User: What is the target, and where does the binder sit?

Reply: The target is an ankyrin repeat protein. The site spans helices and loops of the repeats, with exposed tyrosines and acidic side chains, plus a proline-rich tail. All structures and binding effects here are computed predictions, not experimental measurements.

User: The target sequence is: MAPNPYLLAADDPQGLLALLVEDPSLAPRQDEHGYSLVHAAASYNHLALLRALVRDFKVPVDLRDEDGETALFVVETVDAARVLVEELGLDPKLQNEEGQTAREKIESEEDWPLVAEYLLSLEEGGPEPSSSSASNGAANGAVNGAEETGMELPPPPEGLR

The starting design, a 90-residue minibinder with four helices, is: MSLYEKGLEKFGSEEGLFKEVKAEAAYFKLLVKKGSKEEIKKAEERMRIARELSEEIIKKMGDEELMKQLRRAARALRRHASLLEAKAAQ

This is the structural model for those sequences.
Amino acid sequence: MAPNPYLLAADDPQGLLALLVEDPSLAPRQDEHGYSLVHAAASYNHLALLRALVRDFKVPVDLRDEDGETALFVVETVDAARVLVEELGLDPKLQNEEGQTAREKIESEEDWPLVAEYLLSLEEGGPEPSSSSASNGAANGAVNGAEETGMELPPPPEGLR
Amino acid sequence: MSLYEKGLEKFGSEEGLFKEVKAEAAYFKLLVKKGSKEEIKKAEERMRIARELSEEIIKKMGDEELMKQLRRAARALRRHASLLEAKAAQ
């Protein structure tokens, strides 16, 4: 079976990179909902993949899904947000179809307050250089992103049965 | 009764359903990253229910902020359920 590149972006970013070397035309593709490999890399916090997609495979950093949302809307760590904005040049003020920036949406959802704080700092004149006090990135990586480290999975949510 | 209506009954409100849909999406995302074949197989019925529920939610109309948020959470749930199904098929 042909590998699913969106699964590879989430689960096996090195395997995706190998696939993209063989078939670069896959790199800029978006599915029927506008989801892209850039969104997947950002969502699953695969920063090296994220850089490679944009820099090496020349995928636009600002691809928009069906809601008008760029990958910045789906990050869960300050490190991913910083890579998108500061390294890859994504405009953090781009709005979704409802007129919200990523900061406004992430802030309203309250799941990732350190990401919202980082993005707000960009609106107020830019972040401090990471060398001075990148505590947001460390805290996000240590605290909010820690779910990936469990040897045992948490209990599932209740669901509908 | 639709899955959406069952969800409203079980979780008490659109806000309760929204929180559940977010939790389901996060759980499937975790299974894509770290789930064993056995854990993923045990989640197959949940994957089917999540896809149906997410499609029902995505079709809902309304411009209220909570409904917009619920539709977006449902799209995330659909995405992660699809990835988990692909992983289960490996």
């Amino acid at each position: 079976m042909a590998p699913n590149p969106y699964l590879l972006a989430a689960d096996d970013p090195q395997g995706l990179l190998a696939l993209l070397v063989e078939d670069p035309s896959l790199a800029p593709r978006q599915d029927e909902h506008g989801y892209s490999l850039v969104h997947a890399a950002a969502s699953y916090n695969h920063l090296a993949l994220l850089r490679a997609l944009v820099r090496d495979f020349k995928v636009p950093v600002d691809l928009r899904d069906e809601d008008g949302e760029t990958a910045l809307f789906v990050v869960e760590t300050v490190d991913a947000a910083r890579v998108l904005v500061e390294e890859l040049g994504l405009d953090p003020k781009l709005q979704n179809e409802e007129g919200q920036t990523a900061r406004e949406k992430i802030e309203s959802e309250e799941d990732w307050p350190l990401v919202a704080e980082y993005l707000l700092s960009l609106e107020e004149g830019g972040p401090e250089p990471s060398s001075s006090s990148a505590s947001n990135g460390a805290a996000n990586g240590a605290v909010n992103g820690a779910e990936e480290t469990g040897m045992e999975l948490p209990p599932p949510p209740e669901g509908l049965r | 009764m639709s899955l959406y209506e069952k969800g409203l009954e079980k979780f008490g409100s659109e806000e309760g359903l929204f929180k559940e849909v977010k939790a389901e999406a996060a759980y499937f995302k975790l299974l894509v990253k770290k789930g064993s074949k056995e854990e993923i197989k045990k989640a197959e019925e949940r994957m089917r229910i999540a896809r149906e529920l997410s499609e029902e939610i995505i079709k809902k109309m309304g411009d209220e902020e909570l409904m917009k948020q619920l539709r977006r959470a449902a799209r995330a749930l659909r995405r992660h359920a699809s990835l988990l199904e692909a992983k289960a098929a490996q």

Each trial is compared with the parent sequence, the best design so far. Binder Gly7, in helix 1, only grazes target Leu160. Would p.Gly7Ala outcompete the starting design?

Reply: Yes, the predictions suggest it would, so it becomes the parent sequence. Ala7 makes no lasting target contact. Alanine favors helices more than glycine does, so it may steady the fold.

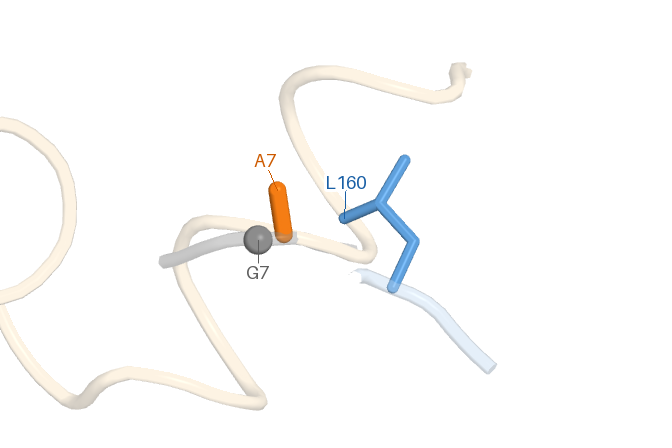
p.Gly7Ala near target Leu160, with the old side chain gray, the new one orange and target residues blue. Here and below, any dashes link polar atoms that lie close in one sampled model; some don't hold up in repeat predictions, and the text doesn't count them.

User: Binder His80, in helix 4, rests against target Tyr44 and hydrogen-bonds to it. True or false: p.His80Phe would cost some binding.

Reply: False; predicted binding improves, and the replacement is kept. Phe80 still lies against Tyr44 without the hydrogen bond, suggesting that a nonpolar ring suits this spot better.

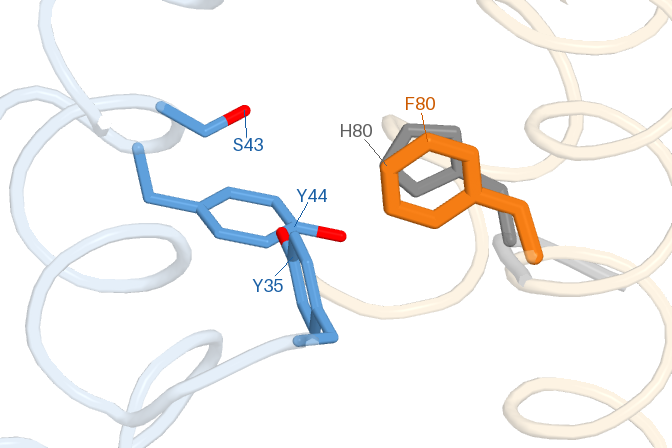
p.His80Phe with target Tyr35, Ser43 and Tyr44.

User: Binder Leu83, in helix 4, contacts target Leu7. Does binding get worse or better with p.Leu83Asn?

Reply: Most likely neither, by the predictions, so Leu83 stays. Asn83 also touches Leu7, so a polar residue of similar size seems tolerable.

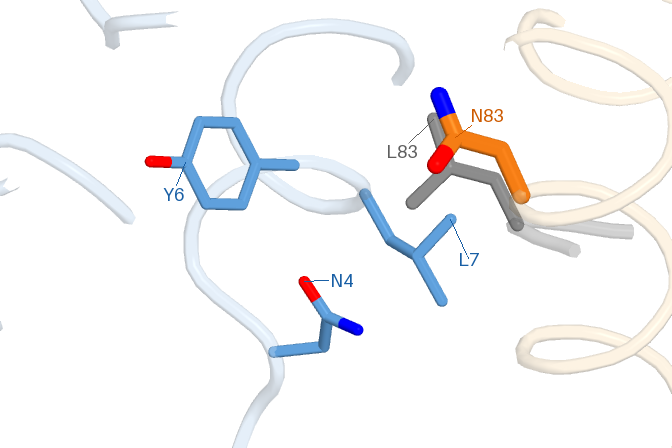
p.Leu83Asn with target Asn4, Tyr6 and Leu7.

User: Binder Ala23, in helix 2, sits against target Pro157. Is the p.Ala23Asn version a better binder than the parent sequence?

Reply: No, they are predicted to be on par, and Ala23 stays. Asn23 keeps the proline contact, which may explain the tie despite several contacts shifting elsewhere.

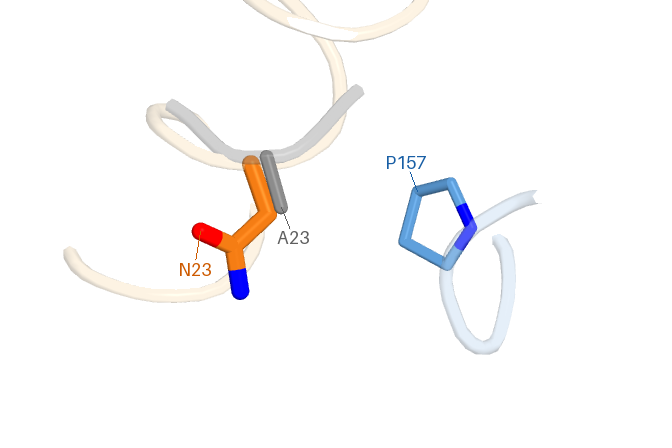
p.Ala23Asn beside target Pro157.

User: Binder Ala7 lies at the edge of contact with target Leu160. Would the reversal, p.Ala7Gly, outcompete the parent sequence?

Reply: Plausibly not; they look evenly matched as modelled, and Ala7 remains. Gly7 likewise just brushes Leu160. Alanine's earlier advantage is therefore uncertain, or depends on the surrounding sequence.

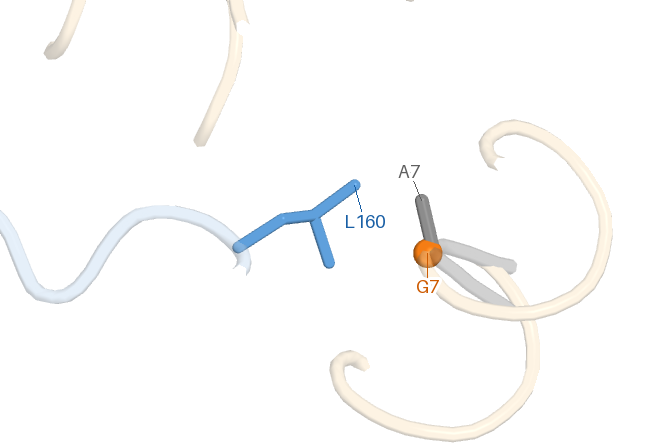
p.Ala7Gly near target Leu160.

User: Binder Lys29, in helix 2, nestles against target Ser43 and Tyr44, hydrogen-bonds to both, and forms a salt bridge with target Glu76. True or false: p.Lys29Ala would cost some binding.

Reply: True, the predicted loss is large, and Lys29 stays. The variant cannot be placed reliably on the target, probably because alanine has neither the reach nor the charge for that network.

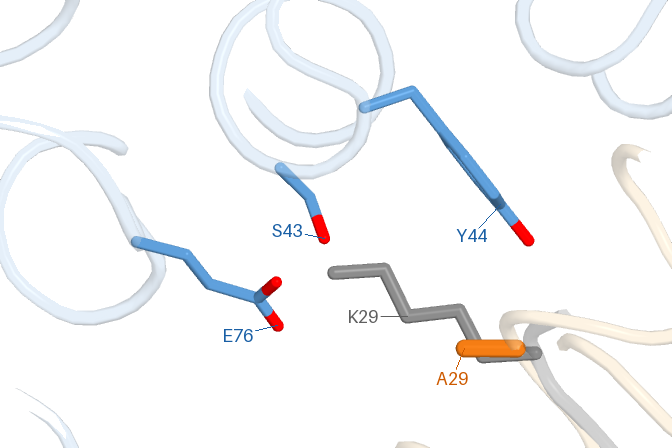
p.Lys29Ala, laid onto the earlier design's pose, with target Ser43, Tyr44 and Glu76.

User: Back at binder Leu83, against target Leu7, does binding get worse or better with p.Leu83Met?

Reply: Far worse, according to the predictions, so Leu83 is retained. Met83 touches target Tyr6 instead. Leucine and asparagine both contact Leu7, so the longer methionine may fit poorly, though that hardly explains so large a drop.

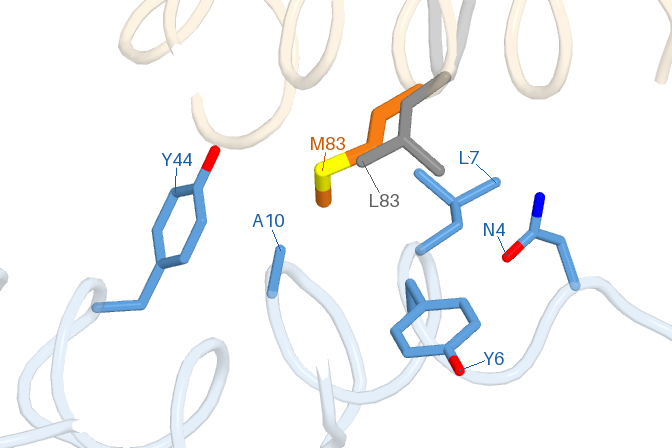
p.Leu83Met with target Tyr6, Leu7 and Tyr44.

User: Binder Lys33, in helix 2, leans on target Tyr44. Does p.Lys33Glu make a better binder than the parent sequence?

Reply: Yes, it is predicted to be the better binder and is carried forward. Glu33 still leans on Tyr44, while binder Glu24 gains contact with target Leu160, and binder Glu39 with target Leu153. The local contacts do not explain why reversing the charge helps.

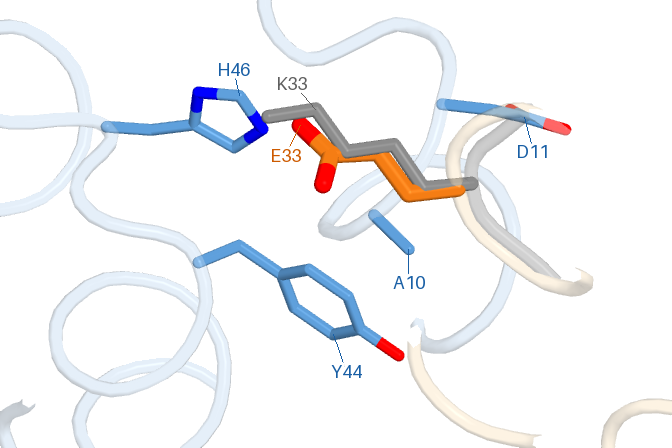
p.Lys33Glu with target Ala10, Asp11, Tyr44 and His46.

User: Binder Lys10, in helix 1, hydrogen-bonds to the backbone of target Gly159. Would p.Lys10Glu outcompete the parent sequence?

Reply: Plausibly not; computed binding is about equal, and Lys10 stays. Glu10 only skims the target's tail, and binder Glu20 also loses its bond to Gly159. Those bonds seem dispensable.

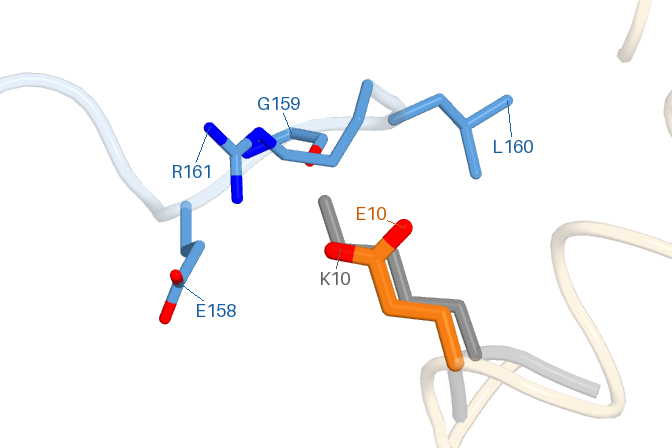
p.Lys10Glu with target Glu158, Gly159, Leu160 and Arg161.

User: Binder Arg46, in helix 3, touches target Pro157, hydrogen-bonds to its backbone, and lies near target Arg161. True or false: p.Arg46Phe would cost some binding.

Reply: False; predicted binding is retained, but without a gain Arg46 stays. Phe46 rests against Arg161. That contact and relief from charge repulsion may offset the lost hydrogen bond.

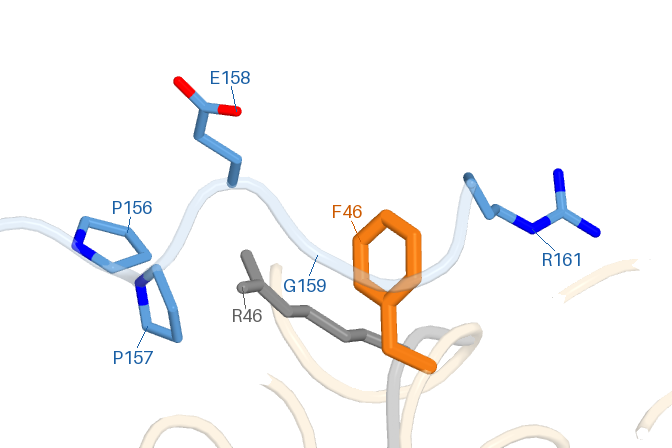
p.Arg46Phe with target Pro157 and Arg161.

User: Binder Lys29 still engages target Ser43, Tyr44 and Glu76. Does binding get worse or better with p.Lys29Tyr?

Reply: Much worse, as modelled, so the parent sequence stands. No dependable bound arrangement emerges. Bulk and a hydroxyl apparently cannot substitute for a flexible, positively charged side chain.

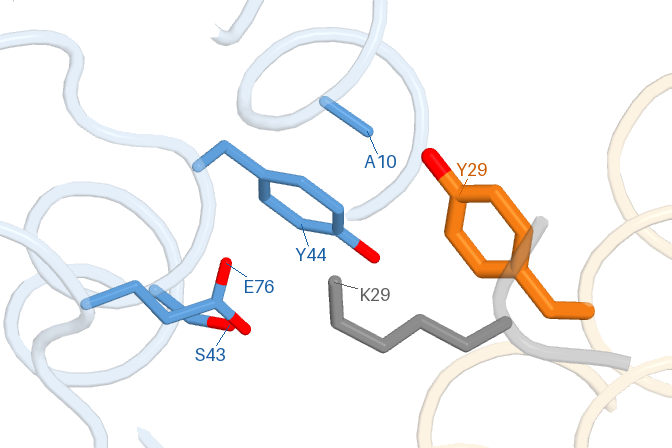
p.Lys29Tyr with target Ala10, Ser43, Tyr44 and Glu76.

User: Binder Glu24, in helix 2, contacts target Pro157 and Leu160. Is the p.Glu24Ile version a better binder?

Reply: No, the predictions put them on par, and Glu24 remains. Ile24 meets target Pro154 and Pro157, while binder Lys10 and Glu20 lose their bonds to target Gly159. Nonpolar contact with the prolines may balance those losses.

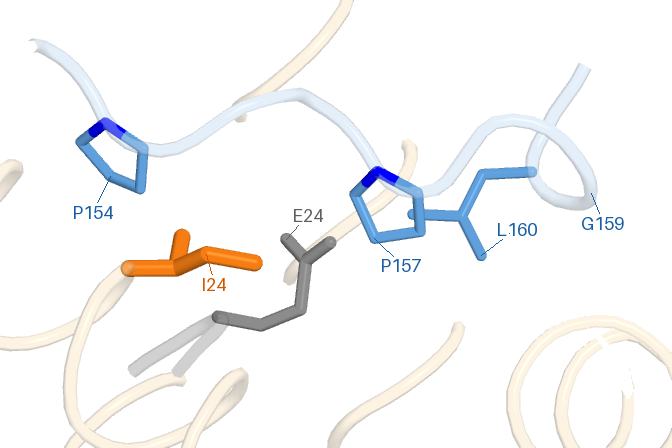
p.Glu24Ile with target Pro154, Pro157, Gly159 and Leu160.

User: Binder Lys29 bonds to target Tyr44 through its backbone, besides engaging Ser43 and Glu76. Would p.Lys29Pro outcompete the parent sequence?

Reply: No, it is expected to lose by a wide margin, so Lys29 stays. Its position on the target is unresolved. Proline removes the charge, as alanine and tyrosine do, and may also distort helix 2.

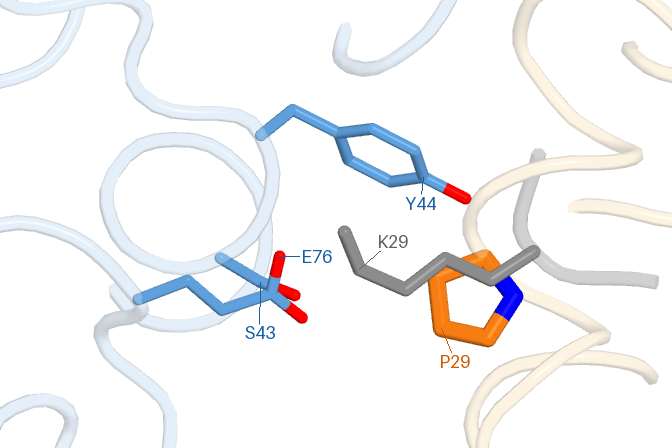
p.Lys29Pro, laid onto the earlier design's pose, with target Ser43, Tyr44 and Glu76.

User: Binder Lys87, in helix 4, lies along target Leu7 and forms a salt bridge with target Asp11. True or false: p.Lys87Tyr would cost some binding.

Reply: True, predicted binding falls sharply, and Lys87 is kept. There is no trustworthy model of this complex, but losing the charge pair with Asp11 is a likely cause.

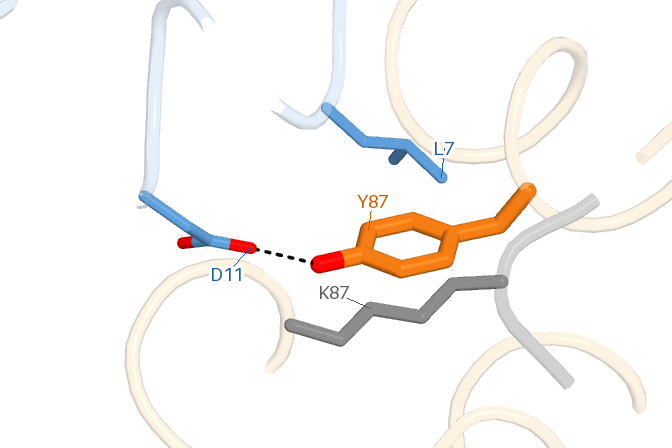
p.Lys87Tyr with target Leu7 and Asp11.

User: Binder Val32, in helix 2, lightly brushes target Leu7, Ala10, Asp11 and Tyr44. Does binding get worse or better with p.Val32Tyr?

Reply: Far worse, the predictions indicate, so Val32 stays. How the variant would sit is unclear. A space that accommodates valine may be too tight for a tyrosine ring.

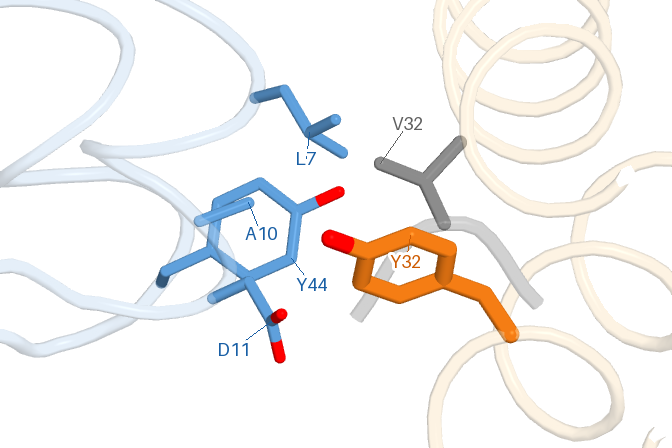
p.Val32Tyr with target Leu7, Ala10, Asp11 and Tyr44.

User: Binder Glu39, in helix 3, touches target Leu153. Does p.Glu39Gln give a better binder?

Reply: No, they are level in computed binding, and Glu39 remains. Gln39 only grazes target Gly150 and Leu153, suggesting that neither the charge nor close contact matters much here.

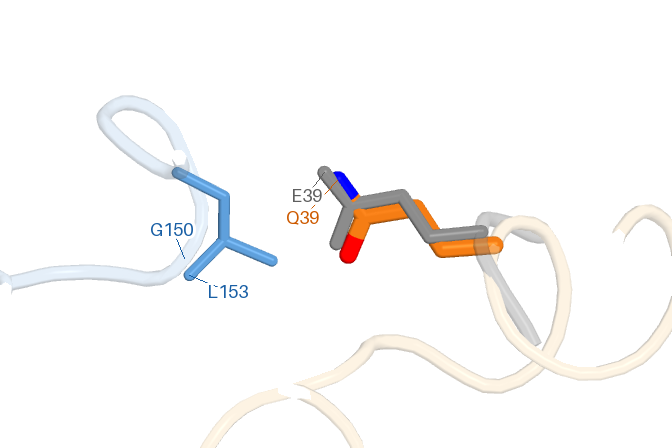
p.Glu39Gln with target Gly150 and Leu153.

User: Binder Tyr27, in helix 2, rests on target Pro156 and Pro157. Would p.Tyr27Phe outcompete the parent sequence?

Reply: Plausibly not; the prediction is an even match, so Tyr27 stays. Phe27 loses those proline contacts and scarcely reaches target Leu153. The tail may be flexible enough to settle differently at little cost.

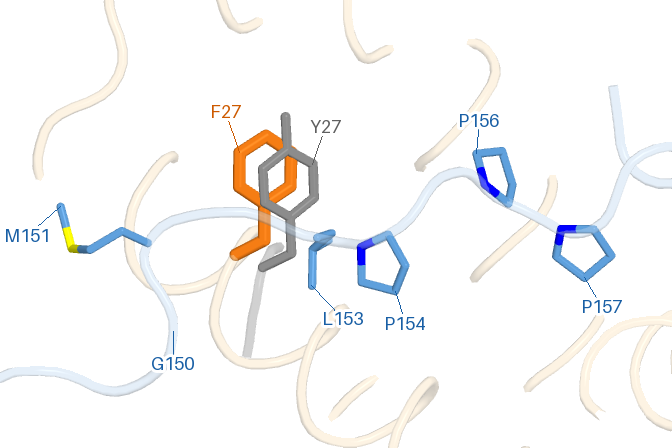
p.Tyr27Phe with target Leu153, Pro154, Pro156 and Pro157.

User: Binder Arg78, in helix 4, lies against target His33, hydrogen-bonds to it, and forms a salt bridge with target Glu66. True or false: p.Arg78Asn would cost some binding.

Reply: True, binding is predicted to weaken, and Arg78 is retained. Asn78 has no stable target contact, probably because it is too short and carries no charge.

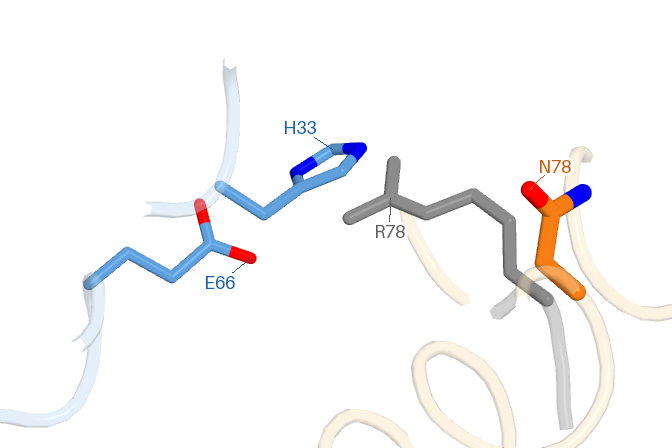
p.Arg78Asn with target His33 and Glu66.

User: Which design is best overall?

Reply: The one carrying p.Gly7Ala, p.His80Phe and p.Lys33Glu. It is predicted to bind far better than the start, with a confidently modelled interface.

Its sequence is: MSLYEKALEKFGSEEGLFKEVKAEAAYFKLLVEKGSKEEIKKAEERMRIARELSEEIIKKMGDEELMKQLRRAARALRRFASLLEAKAAQ

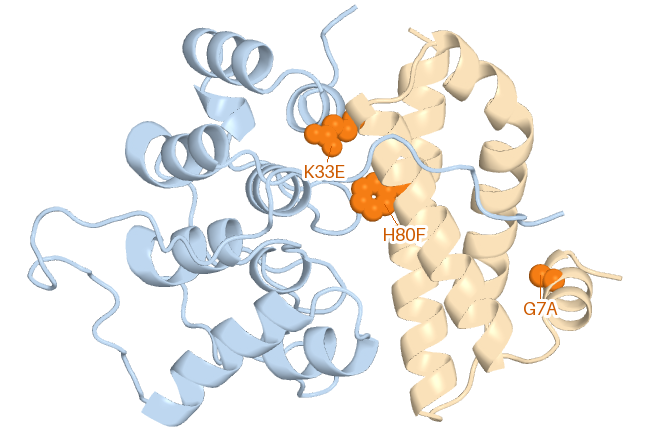
The whole final complex, with the target pale blue, the binder pale orange and side chains that differ from the start as orange spheres.

User: What does this target want from a binder?

Reply: The predictions favor long, positive side chains facing acidic residues on the repeats: binder Lys29 with target Glu76, binder Lys87 with target Asp11, and binder Arg78 with target Glu66. Around target Tyr44, they prefer phenylalanine to histidine at binder position 80 and glutamate to lysine at 33, so positive charge does not help everywhere. They also favor a compact residue such as valine at binder position 32, and leucine or asparagine at 83. Support for alanine at 7 is mixed.

Binder positions 10, 23, 24, 27, 39 and 46, which face the target's tail, each tolerate the replacement tried without a predicted gain. The changes to avoid, by these predictions, are removing the positive side chains at 29, 78 or 87, putting a bulky ring at 32, and placing methionine at 83.